A histidine on a surface strand lies near the centre of the site considered here, with acidic residues on one side of it and a helix bearing a lysine on another. The target is a putative pre-16S rRNA nuclease from Candidatus Firestonebacteria, and the binder is a nanobody of 116 residues. All structures here are models, and the effects on binding are computed estimates that no experiment has yet tested.

Target sequence: MSLMGIDYGDKRIGVAITDELTGSAHPLKVIQNAVGIREIKKLAEEYGNVEKFVVGMPYNLKSEVAFKAKQVLLWIDKLKKEVNIPVETWDERFSTSEAKDILINADVSRKKRKEVIDKMAACIILQSYVDAQKSGKKGF

Starting nanobody sequence: EVQLVESGGGQVETGGSLRLSCQASGSTSSIVYMAWFRQRPGKEREFVATILIDDGVTTYGSSVKGRFTISRDNAKSTVYLQMNSLKPEDTAVYYCYARQKRRQSWGQGTQVTVSS

The two are predicted to dock like this:
Amino acid sequence: MSLMGIDYGDKRIGVAITDELTGSAHPLKVIQNAVGIREIKKLAEEYGNVEKFVVGMPYNLKSEVAFKAKQVLLWIDKLKKEVNIPVETWDERFSTSEAKDILINADVSRKKRKEVIDKMAACIILQSYVDAQKSGKKGF
Amino acid sequence: EVQLVESGGGQVETGGSLRLSCQASGSTSSIVYMAWFRQRPGKEREFVATILIDDGVTTYGSSVKGRFTISRDNAKSTVYLQMNSLKPEDTAVYYCYARQKRRQSWGQGTQVTVSS
């Protein structure tokens, strides 16, 4: 079974998926927000083995970030109505900045660069979640 | 439906370099991403690097980031792993991997041995 990571944005949504063997996150696709829920449902059906969505949440509670967090929660509510797959939120504080740093040396167009950044942000969110499950949630 | 053949493994001294190759054949047009995994002695198979086929986006495991580079040759359906600054702990069987939407394919593996 796989996890699907989601980096929600006003215009674009980044998507990542875990492999079934090691649980490592891999970047997958960018979707336009306008059709995002439909396309995510389609992706989950096409891949067949998605057991949970992990959606990044803004950490900072300053007024701009609080508005974004509300948008994400409203979007998650809509997603839950369309899929029978659990949805969990995860702290995204470093996902977009880290993805931008990784891609500074990439030789791609400005538009393609934004899509690559969104995919990488989703991947970082998902990998961070997976790492926390292995070390923090297992207990000893 | 997809067959993967690794090559380029071998023996090298600490600090040395090797370049692995993985050639895909069969239904290669449906591959979404390719990756390298490795299995160190007595350990489980672990992730090394990924490359998306459509746009070349890459990711790396933390133990190899900055030392290994995954790349591809679009014309030949071939993916490479350039391994630099090799350490004894990089000794492993390296496996090529290809993801289609519902299918996953593995190569037979190629041995890399890094001597002190």

Residues are numbered sequentially along each chain as shown. The central histidine is His26 of the target. In the starting model, nanobody residues Tyr33 (CDR1) and Phe47 (framework) rest against it, and Thr50 (CDR2) hydrogen-bonds to it. Elsewhere in CDR2, Asp54 and Asp55 form salt bridges with target Lys119, while Leu52 sits against target Pro27 and Lys119. CDR3 covers the acidic side: Lys101 pairs with target Glu46, Arg102 hydrogen-bonds to the backbone of target Glu45 and Glu46, Arg99 lies against target Tyr47, and Gln104 hydrogen-bonds to target Glu20. Each candidate below is compared with the parent sequence, meaning the best design up to that point.

The first candidate carries p.Tyr33Phe, in CDR1. The replacement is predicted to be helpful, by a plain margin, and it enters the parent sequence. Tyr33 rests against target His26; Phe33 keeps that contact and adds one with target Ile17. The change removes a hydroxyl and leaves an aromatic ring, which probably suits a surface where one neighbour is the greasy side chain of isoleucine. Other nanobody residues also gain contacts in the model: Tyr97 now meets target Asp19, Ser62 meets target Asp101, and Gln104 adds a hydrogen bond to the backbone of target Glu20.

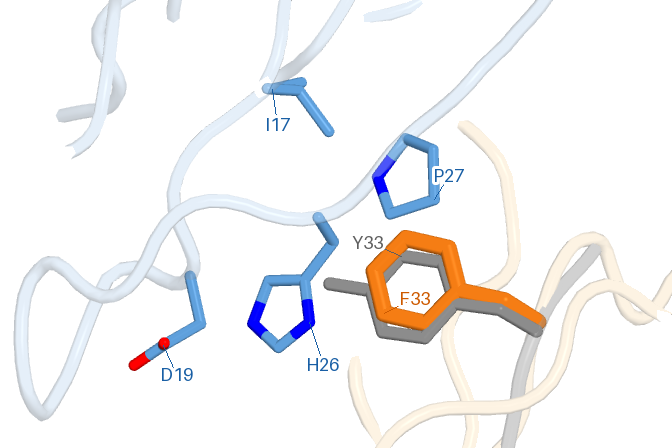
p.Tyr33Phe, with the old side chain in gray, the new one in orange and target residues Ile17, Asp19, His26 and Pro27 in blue. In every panel, a dashed line is a polar contact in that particular model; the text follows the consensus of the predictions, so the two can differ.

The next candidate places a positive charge in CDR3 through p.Gln104Arg. This is predicted to be strongly harmful, and the parent sequence keeps Gln104. In the parent, Gln104 hydrogen-bonds to both the side chain and the backbone of target Glu20 and lies against that residue. Arg104 instead forms salt bridges with target Asp19 and Glu20 and a hydrogen bond to target Ser2, while nanobody Tyr97 gains a hydrogen bond to Asp19. Taken alone, that list looks favourable. Yet Phe33 loses target Ile17, Phe37 loses target Asp19, and Arg45 loses target Leu21. A likely reading is that the longer side chain wins its charge pairs at the expense of its neighbours' contacts.

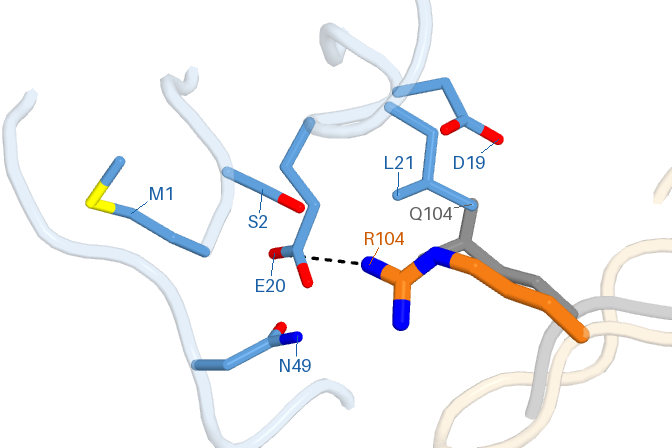
p.Gln104Arg, with target residues Met1, Ser2, Asp19, Glu20, Leu21 and Asn49.

Two CDR3 positions change together in p.Tyr97Phe/p.Gln104Trp. The pair is predicted to be strongly harmful and is not carried forward. Tyr97 lies against target Asp19 in the parent, and Gln104 makes its hydrogen bonds to target Glu20. With both replacements present, the model no longer places the nanobody reliably, so there are no new contacts to interpret. Trp104 cannot reproduce the amide of glutamine beside the acidic Glu20, which may contribute, but the result belongs to the pair and neither replacement can be blamed separately.

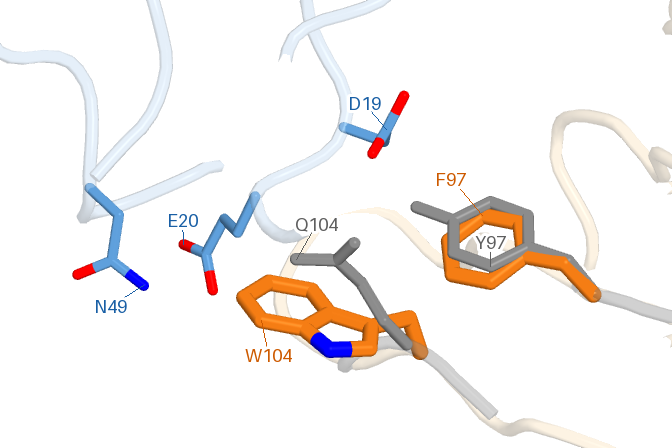
p.Tyr97Phe/p.Gln104Trp laid onto the pose of the earlier design, with target residues Asp19, Glu20 and Asn49.

In CDR2, another candidate combines p.Thr50Asn/p.Thr58Ile. Together these are predicted to be helpful, again by a plain margin, and both join the parent sequence. Thr50 hydrogen-bonds to target His26 and lies against it; Asn50 retains the hydrogen bond. Thr58 has only a marginal contact with target Met120, and Ile58 has equally marginal ones with target Ile104 and Asn105. These small shifts do not account for the improvement, and since the two replacements arrive together, the gain cannot be assigned to either. What the model does show is that asparagine, like threonine, can supply a polar partner for the histidine.

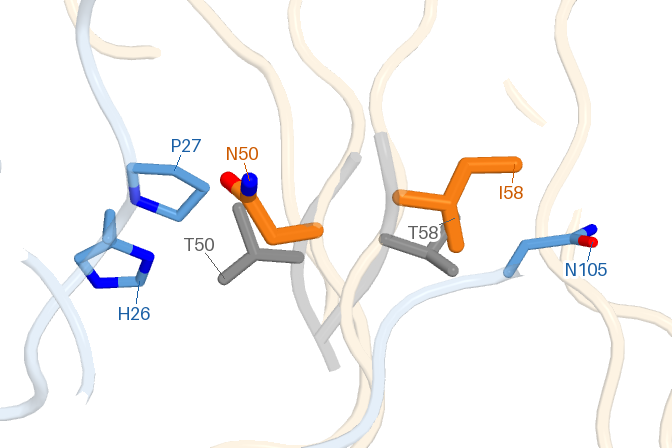
p.Thr50Asn/p.Thr58Ile, with target residues His26, Pro27 and Asn105.

The following candidate joins CDR1 and CDR2 changes as p.Phe33His/p.Asp55Glu. The combination is predicted to be strongly harmful, so the parent sequence retains Phe33 and Asp55. Before the change, Phe33 lies against target Ile17, His26 and Leu28, and Asp55 forms a salt bridge with target Lys119. Afterwards the modelled pose is too uncertain to support any contact. Histidine is more polar than phenylalanine and so probably a poorer match for Ile17 and Leu28, whereas glutamate keeps the negative charge of aspartate and differs in length. Still, the pair is tried only as a pair, and its failure cannot be divided between the two.

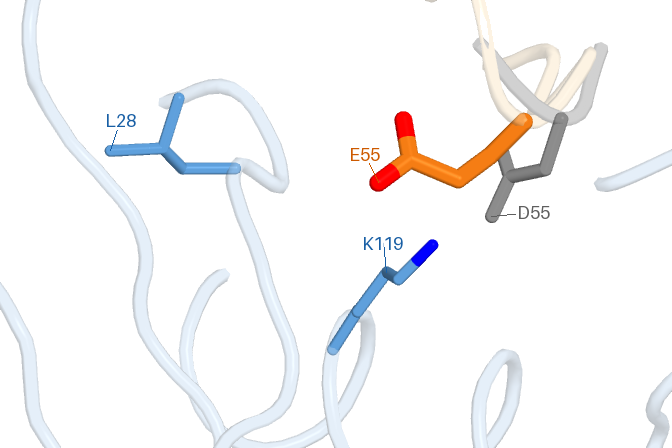
p.Asp55Glu, from the candidate that also carries p.Phe33His, with target residues Leu28 and Lys119.

At CDR3 position 97, a candidate tests p.Tyr97Arg alone. It is predicted to be harmful, though less severely than the pair just described, and Tyr97 stays. The tyrosine lies against target Asp19; the arginine forms a salt bridge with the same residue. In exchange, nanobody Asn50 loses its hydrogen bond to target His26, and Gln104 loses both its hydrogen bond to the backbone of target Glu20 and its packing there. As with Arg104, the added charge finds an acidic partner while contacts nearby disappear, and that loss probably outweighs the new pair.

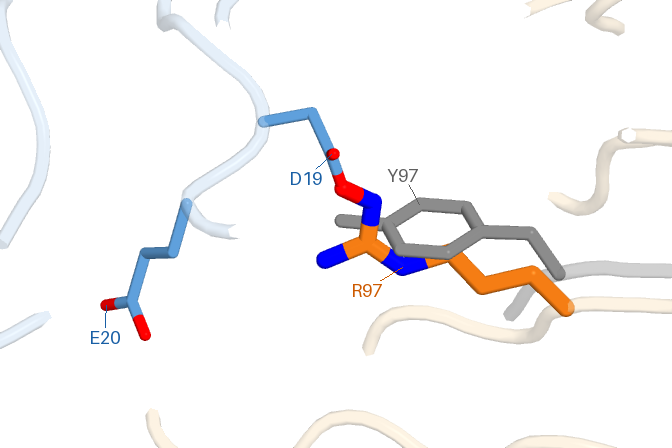
p.Tyr97Arg, with target residues Asp19 and Glu20.

Attention moves to CDR3 position 99, where p.Arg99Trp is introduced. The replacement is predicted to be strongly harmful and is set aside. In the parent, Arg99 hydrogen-bonds to the backbone of target Thr18 and lies against target Tyr47, so it links two parts of the site. With Trp99 the model gives no dependable placement. Tryptophan offers a large aromatic surface that might have met Tyr47, but it lacks arginine's positive charge, and that is a plausible part of the loss.

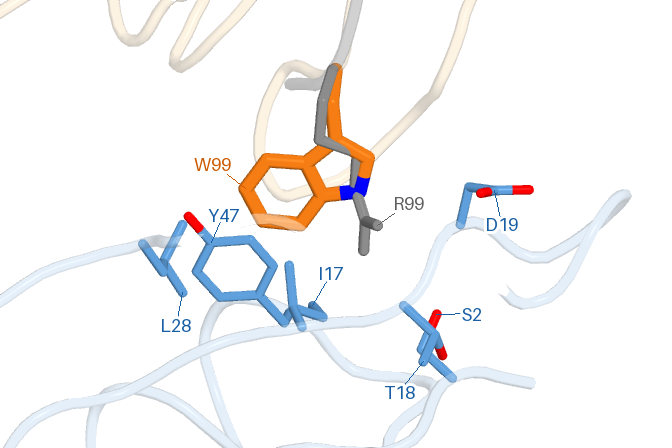
p.Arg99Trp laid onto the pose of the earlier design, with target residues Ser2, Ile17, Thr18, Asp19, Leu28 and Tyr47.

The same position then receives a small aliphatic side chain, p.Arg99Val. This too is predicted to be strongly harmful, and Arg99 remains. The contacts at stake are the same, to the Thr18 backbone and to Tyr47 of the target, and again no reliable pose emerges. Valine is short and nonpolar, so it can neither donate the side-chain hydrogen bond nor reach as far as arginine.

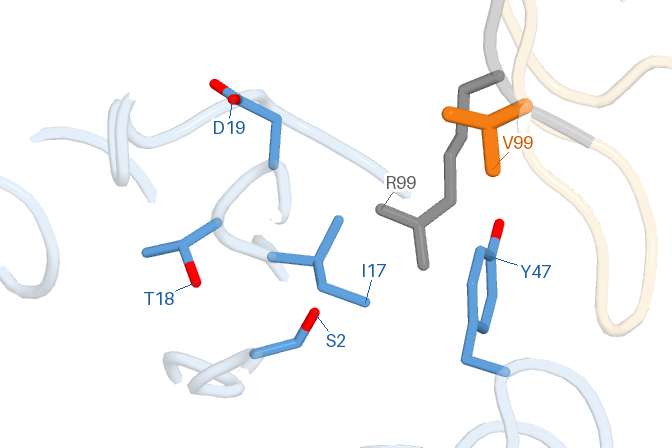
p.Arg99Val, with target residues Ser2, Ile17, Thr18, Asp19 and Tyr47.

A third version of this position is p.Arg99Phe. It is predicted to be strongly harmful as well, and the parent sequence is unchanged. Phenylalanine brings an aromatic ring without any polar group, and the modelled placement is once more unreliable. Across tryptophan, valine and phenylalanine, size and aromaticity vary while the missing positive charge is constant. The simplest inference is that this position needs arginine's polar, charged character, although no lysine is tried here to test it.

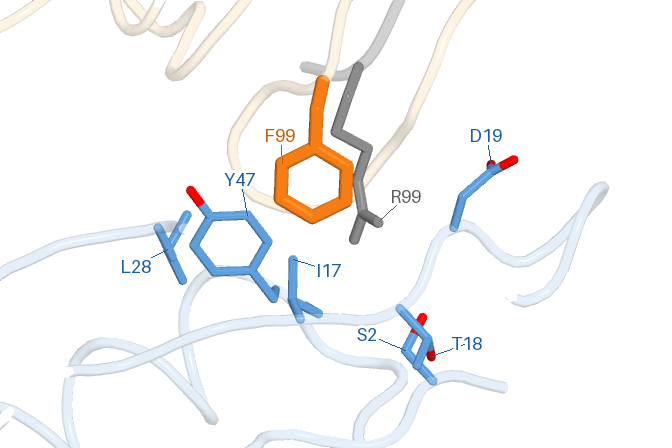
p.Arg99Phe, with target residues Ser2, Ile17, Thr18, Asp19, Leu28 and Tyr47.

Further along CDR3, a candidate exchanges one basic residue for another with p.Arg102Lys. This is predicted to be harmless, with no meaningful difference in either direction, and the parent sequence keeps Arg102. The arginine hydrogen-bonds to the backbone of target Glu45 and Glu46 and lies against Glu46 and Tyr47. Lys102 loses the hydrogen bonds but keeps contact with Glu46 and Tyr47. The retained positive charge beside acidic residues may compensate for what is lost.

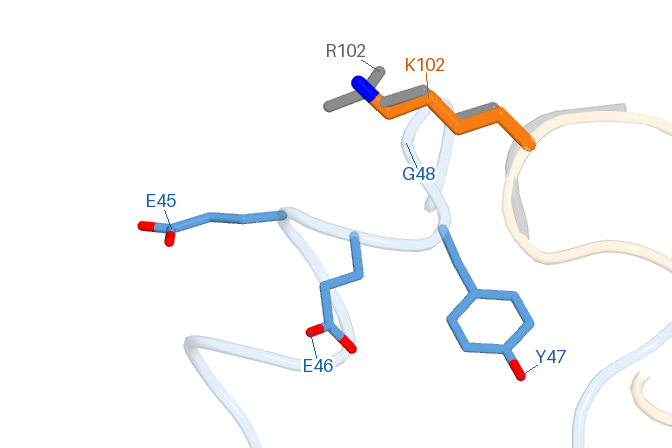
p.Arg102Lys, with target residues Glu45, Glu46, Tyr47 and Gly48.

CDR2 position 55 is now examined on its own, with p.Asp55Pro. The replacement is predicted to be harmful, by a plain margin, and Asp55 is kept. Its salt bridge with target Lys119 vanishes, leaving proline with only a marginal contact there. Nanobody Tyr60 gains target Leu103, but Leu52 loses target Pro27, and both Arg99 and Arg102 lose target Tyr47. Proline has no charge to offer a lysine, which probably explains at least part of the cost.

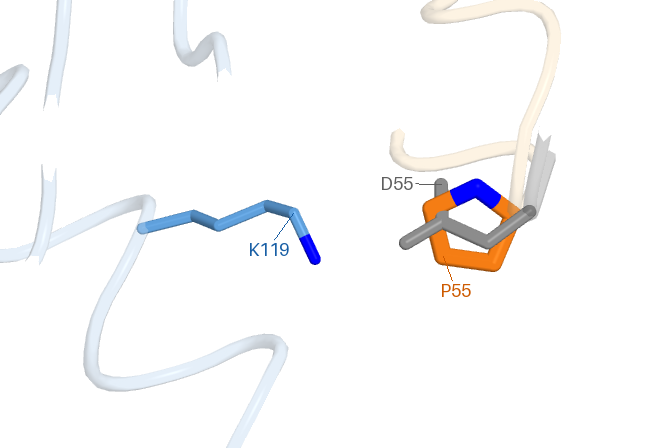
p.Asp55Pro, with target residue Lys119.

Proline also features in p.Leu52Pro, three residues earlier in CDR2. Here it is predicted to be strongly harmful, and Leu52 stays in place. The leucine lies against target Pro27, Leu28 and Lys119, whereas Pro52 holds no steady contact with the target. The neighbouring Asp55 also loses its salt bridge with Lys119. The smaller proline side chain apparently cannot fill the nonpolar role of leucine, and the damage extends to the charged pair beside it.

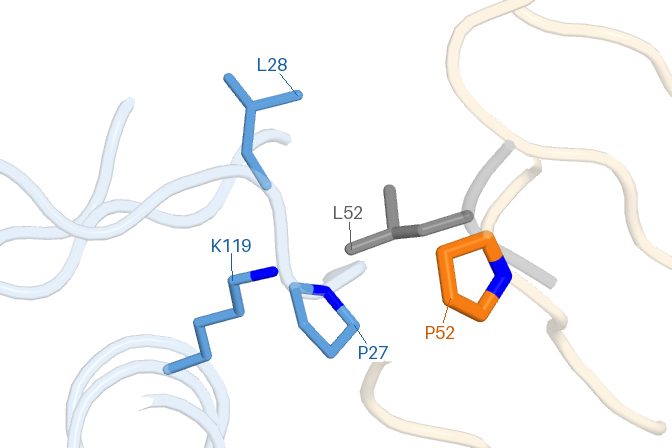
p.Leu52Pro, with target residues Pro27, Leu28 and Lys119.

Position 104 in CDR3 returns with an acidic side chain, p.Gln104Glu. The replacement is predicted to be helpful, by a plain margin, and Glu104 enters the parent sequence. Like Gln104, it hydrogen-bonds to the backbone of target Glu20 and lies against that residue, but the hydrogen bond to the Glu20 side chain is gone. It also brings a negative charge close to target Asp19 and Glu20, which would ordinarily be expected to repel. The contacts therefore do not explain the gain, and it deserves caution. They show only that the similar size of glutamate lets much of glutamine's placement survive.

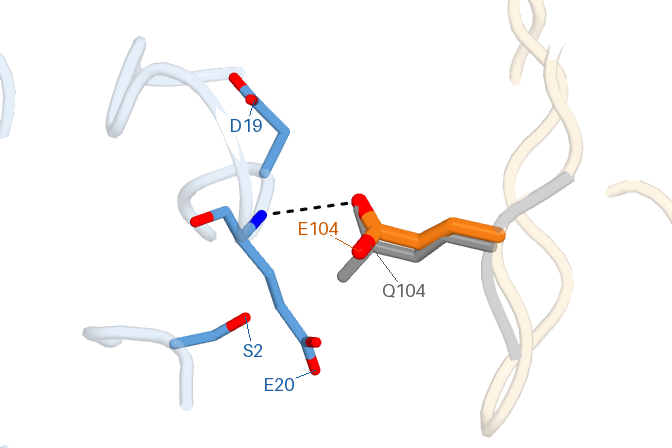
p.Gln104Glu, with target residues Ser2, Asp19 and Glu20.

A different side chain at CDR3 position 102 comes with p.Arg102Tyr. It is predicted to be harmful, to a plain degree, and Arg102 is retained. Tyr102 still lies against target Tyr47, but it loses the contact with Glu46 and the hydrogen bonds to the backbone of Glu45 and Glu46. Lysine also loses those hydrogen bonds at little predicted cost, so the more likely reason is tyrosine's lack of positive charge next to the target's glutamates.

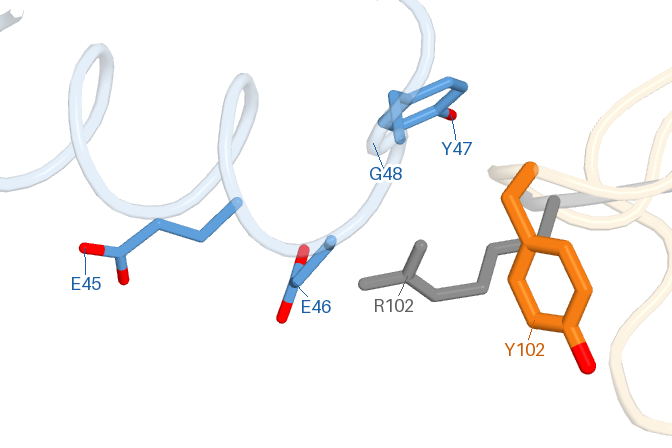
p.Arg102Tyr, with target residues Glu45, Glu46, Tyr47 and Gly48.

CDR2 position 55 is revisited with p.Asp55Gln. This is predicted to be strongly harmful, and the parent sequence keeps its aspartate. Gln55 still reaches target Lys119, but through a hydrogen bond in place of a salt bridge, and nanobody Arg99 gains a hydrogen bond to target Asn49. The loss of negative charge opposite a lysine is the likeliest cause. It does not explain why glutamine fares worse than proline, which touches Lys119 even less.

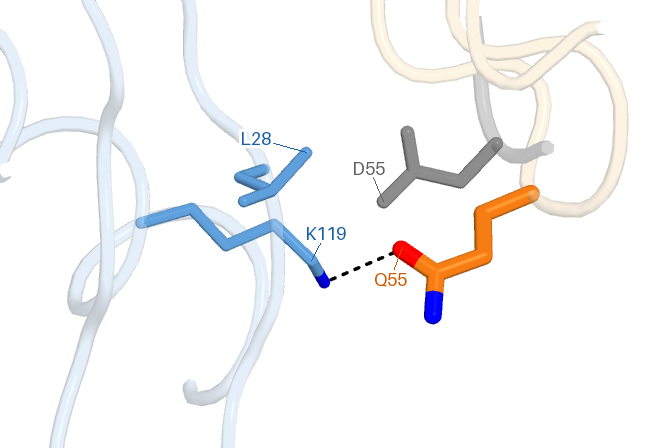
p.Asp55Gln, with target residues Leu28 and Lys119.

The best design is therefore the parent sequence carrying p.Tyr33Phe/p.Thr50Asn/p.Thr58Ile/p.Gln104Glu, and relative to the starting nanobody these four replacements together are predicted to be strongly helpful.

Final nanobody sequence: EVQLVESGGGQVETGGSLRLSCQASGSTSSIVFMAWFRQRPGKEREFVANILIDDGVITYGSSVKGRFTISRDNAKSTVYLQMNSLKPEDTAVYYCYARQKRRESWGQGTQVTVSS

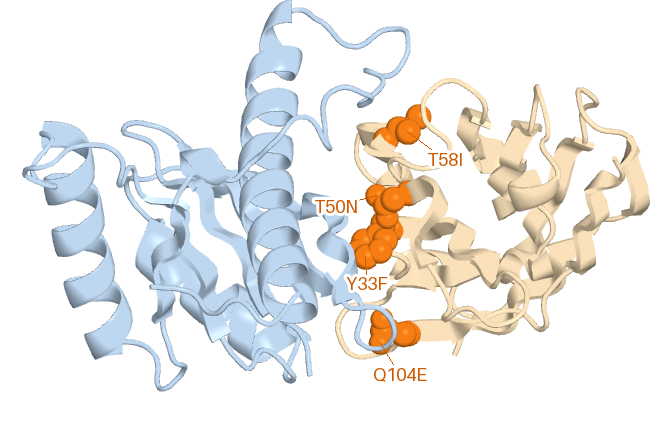
The whole final complex, with the target in pale blue, the nanobody in pale orange and the side chains that differ from the start as orange spheres.

Taken together, the predictions favor a nanobody that matches three kinds of surface on this target. Around His26, Ile17 and Leu28, they favor an aromatic, largely nonpolar residue at position 33, where phenylalanine outranks tyrosine; histidine is tried only alongside another change. Position 50 suits a polar side chain that hydrogen-bonds to His26, although the benefit of asparagine cannot be separated from that of Ile58. Beside Pro27, Leu28 and Lys119, position 52 calls for leucine rather than proline, and position 55 for aspartate to pair with Lys119. Neither proline nor glutamine replaces it, and glutamate remains unresolved.

Along the acidic edge, arginine at 99 is favored over every uncharged substitute tried, and position 102 accepts either arginine or lysine but not tyrosine. Positive charge is not welcome everywhere, however: arginine at 97 or 104 pairs with target acids and still ranks lower, so tyrosine is preferred at 97 and a side chain of glutamine's size at 104. Glutamate is the favored choice there, for reasons the contacts leave open. The main things to avoid are uncharged residues at 55 and 99, proline at 52, and new charge pairs that cost neighbouring residues their contacts.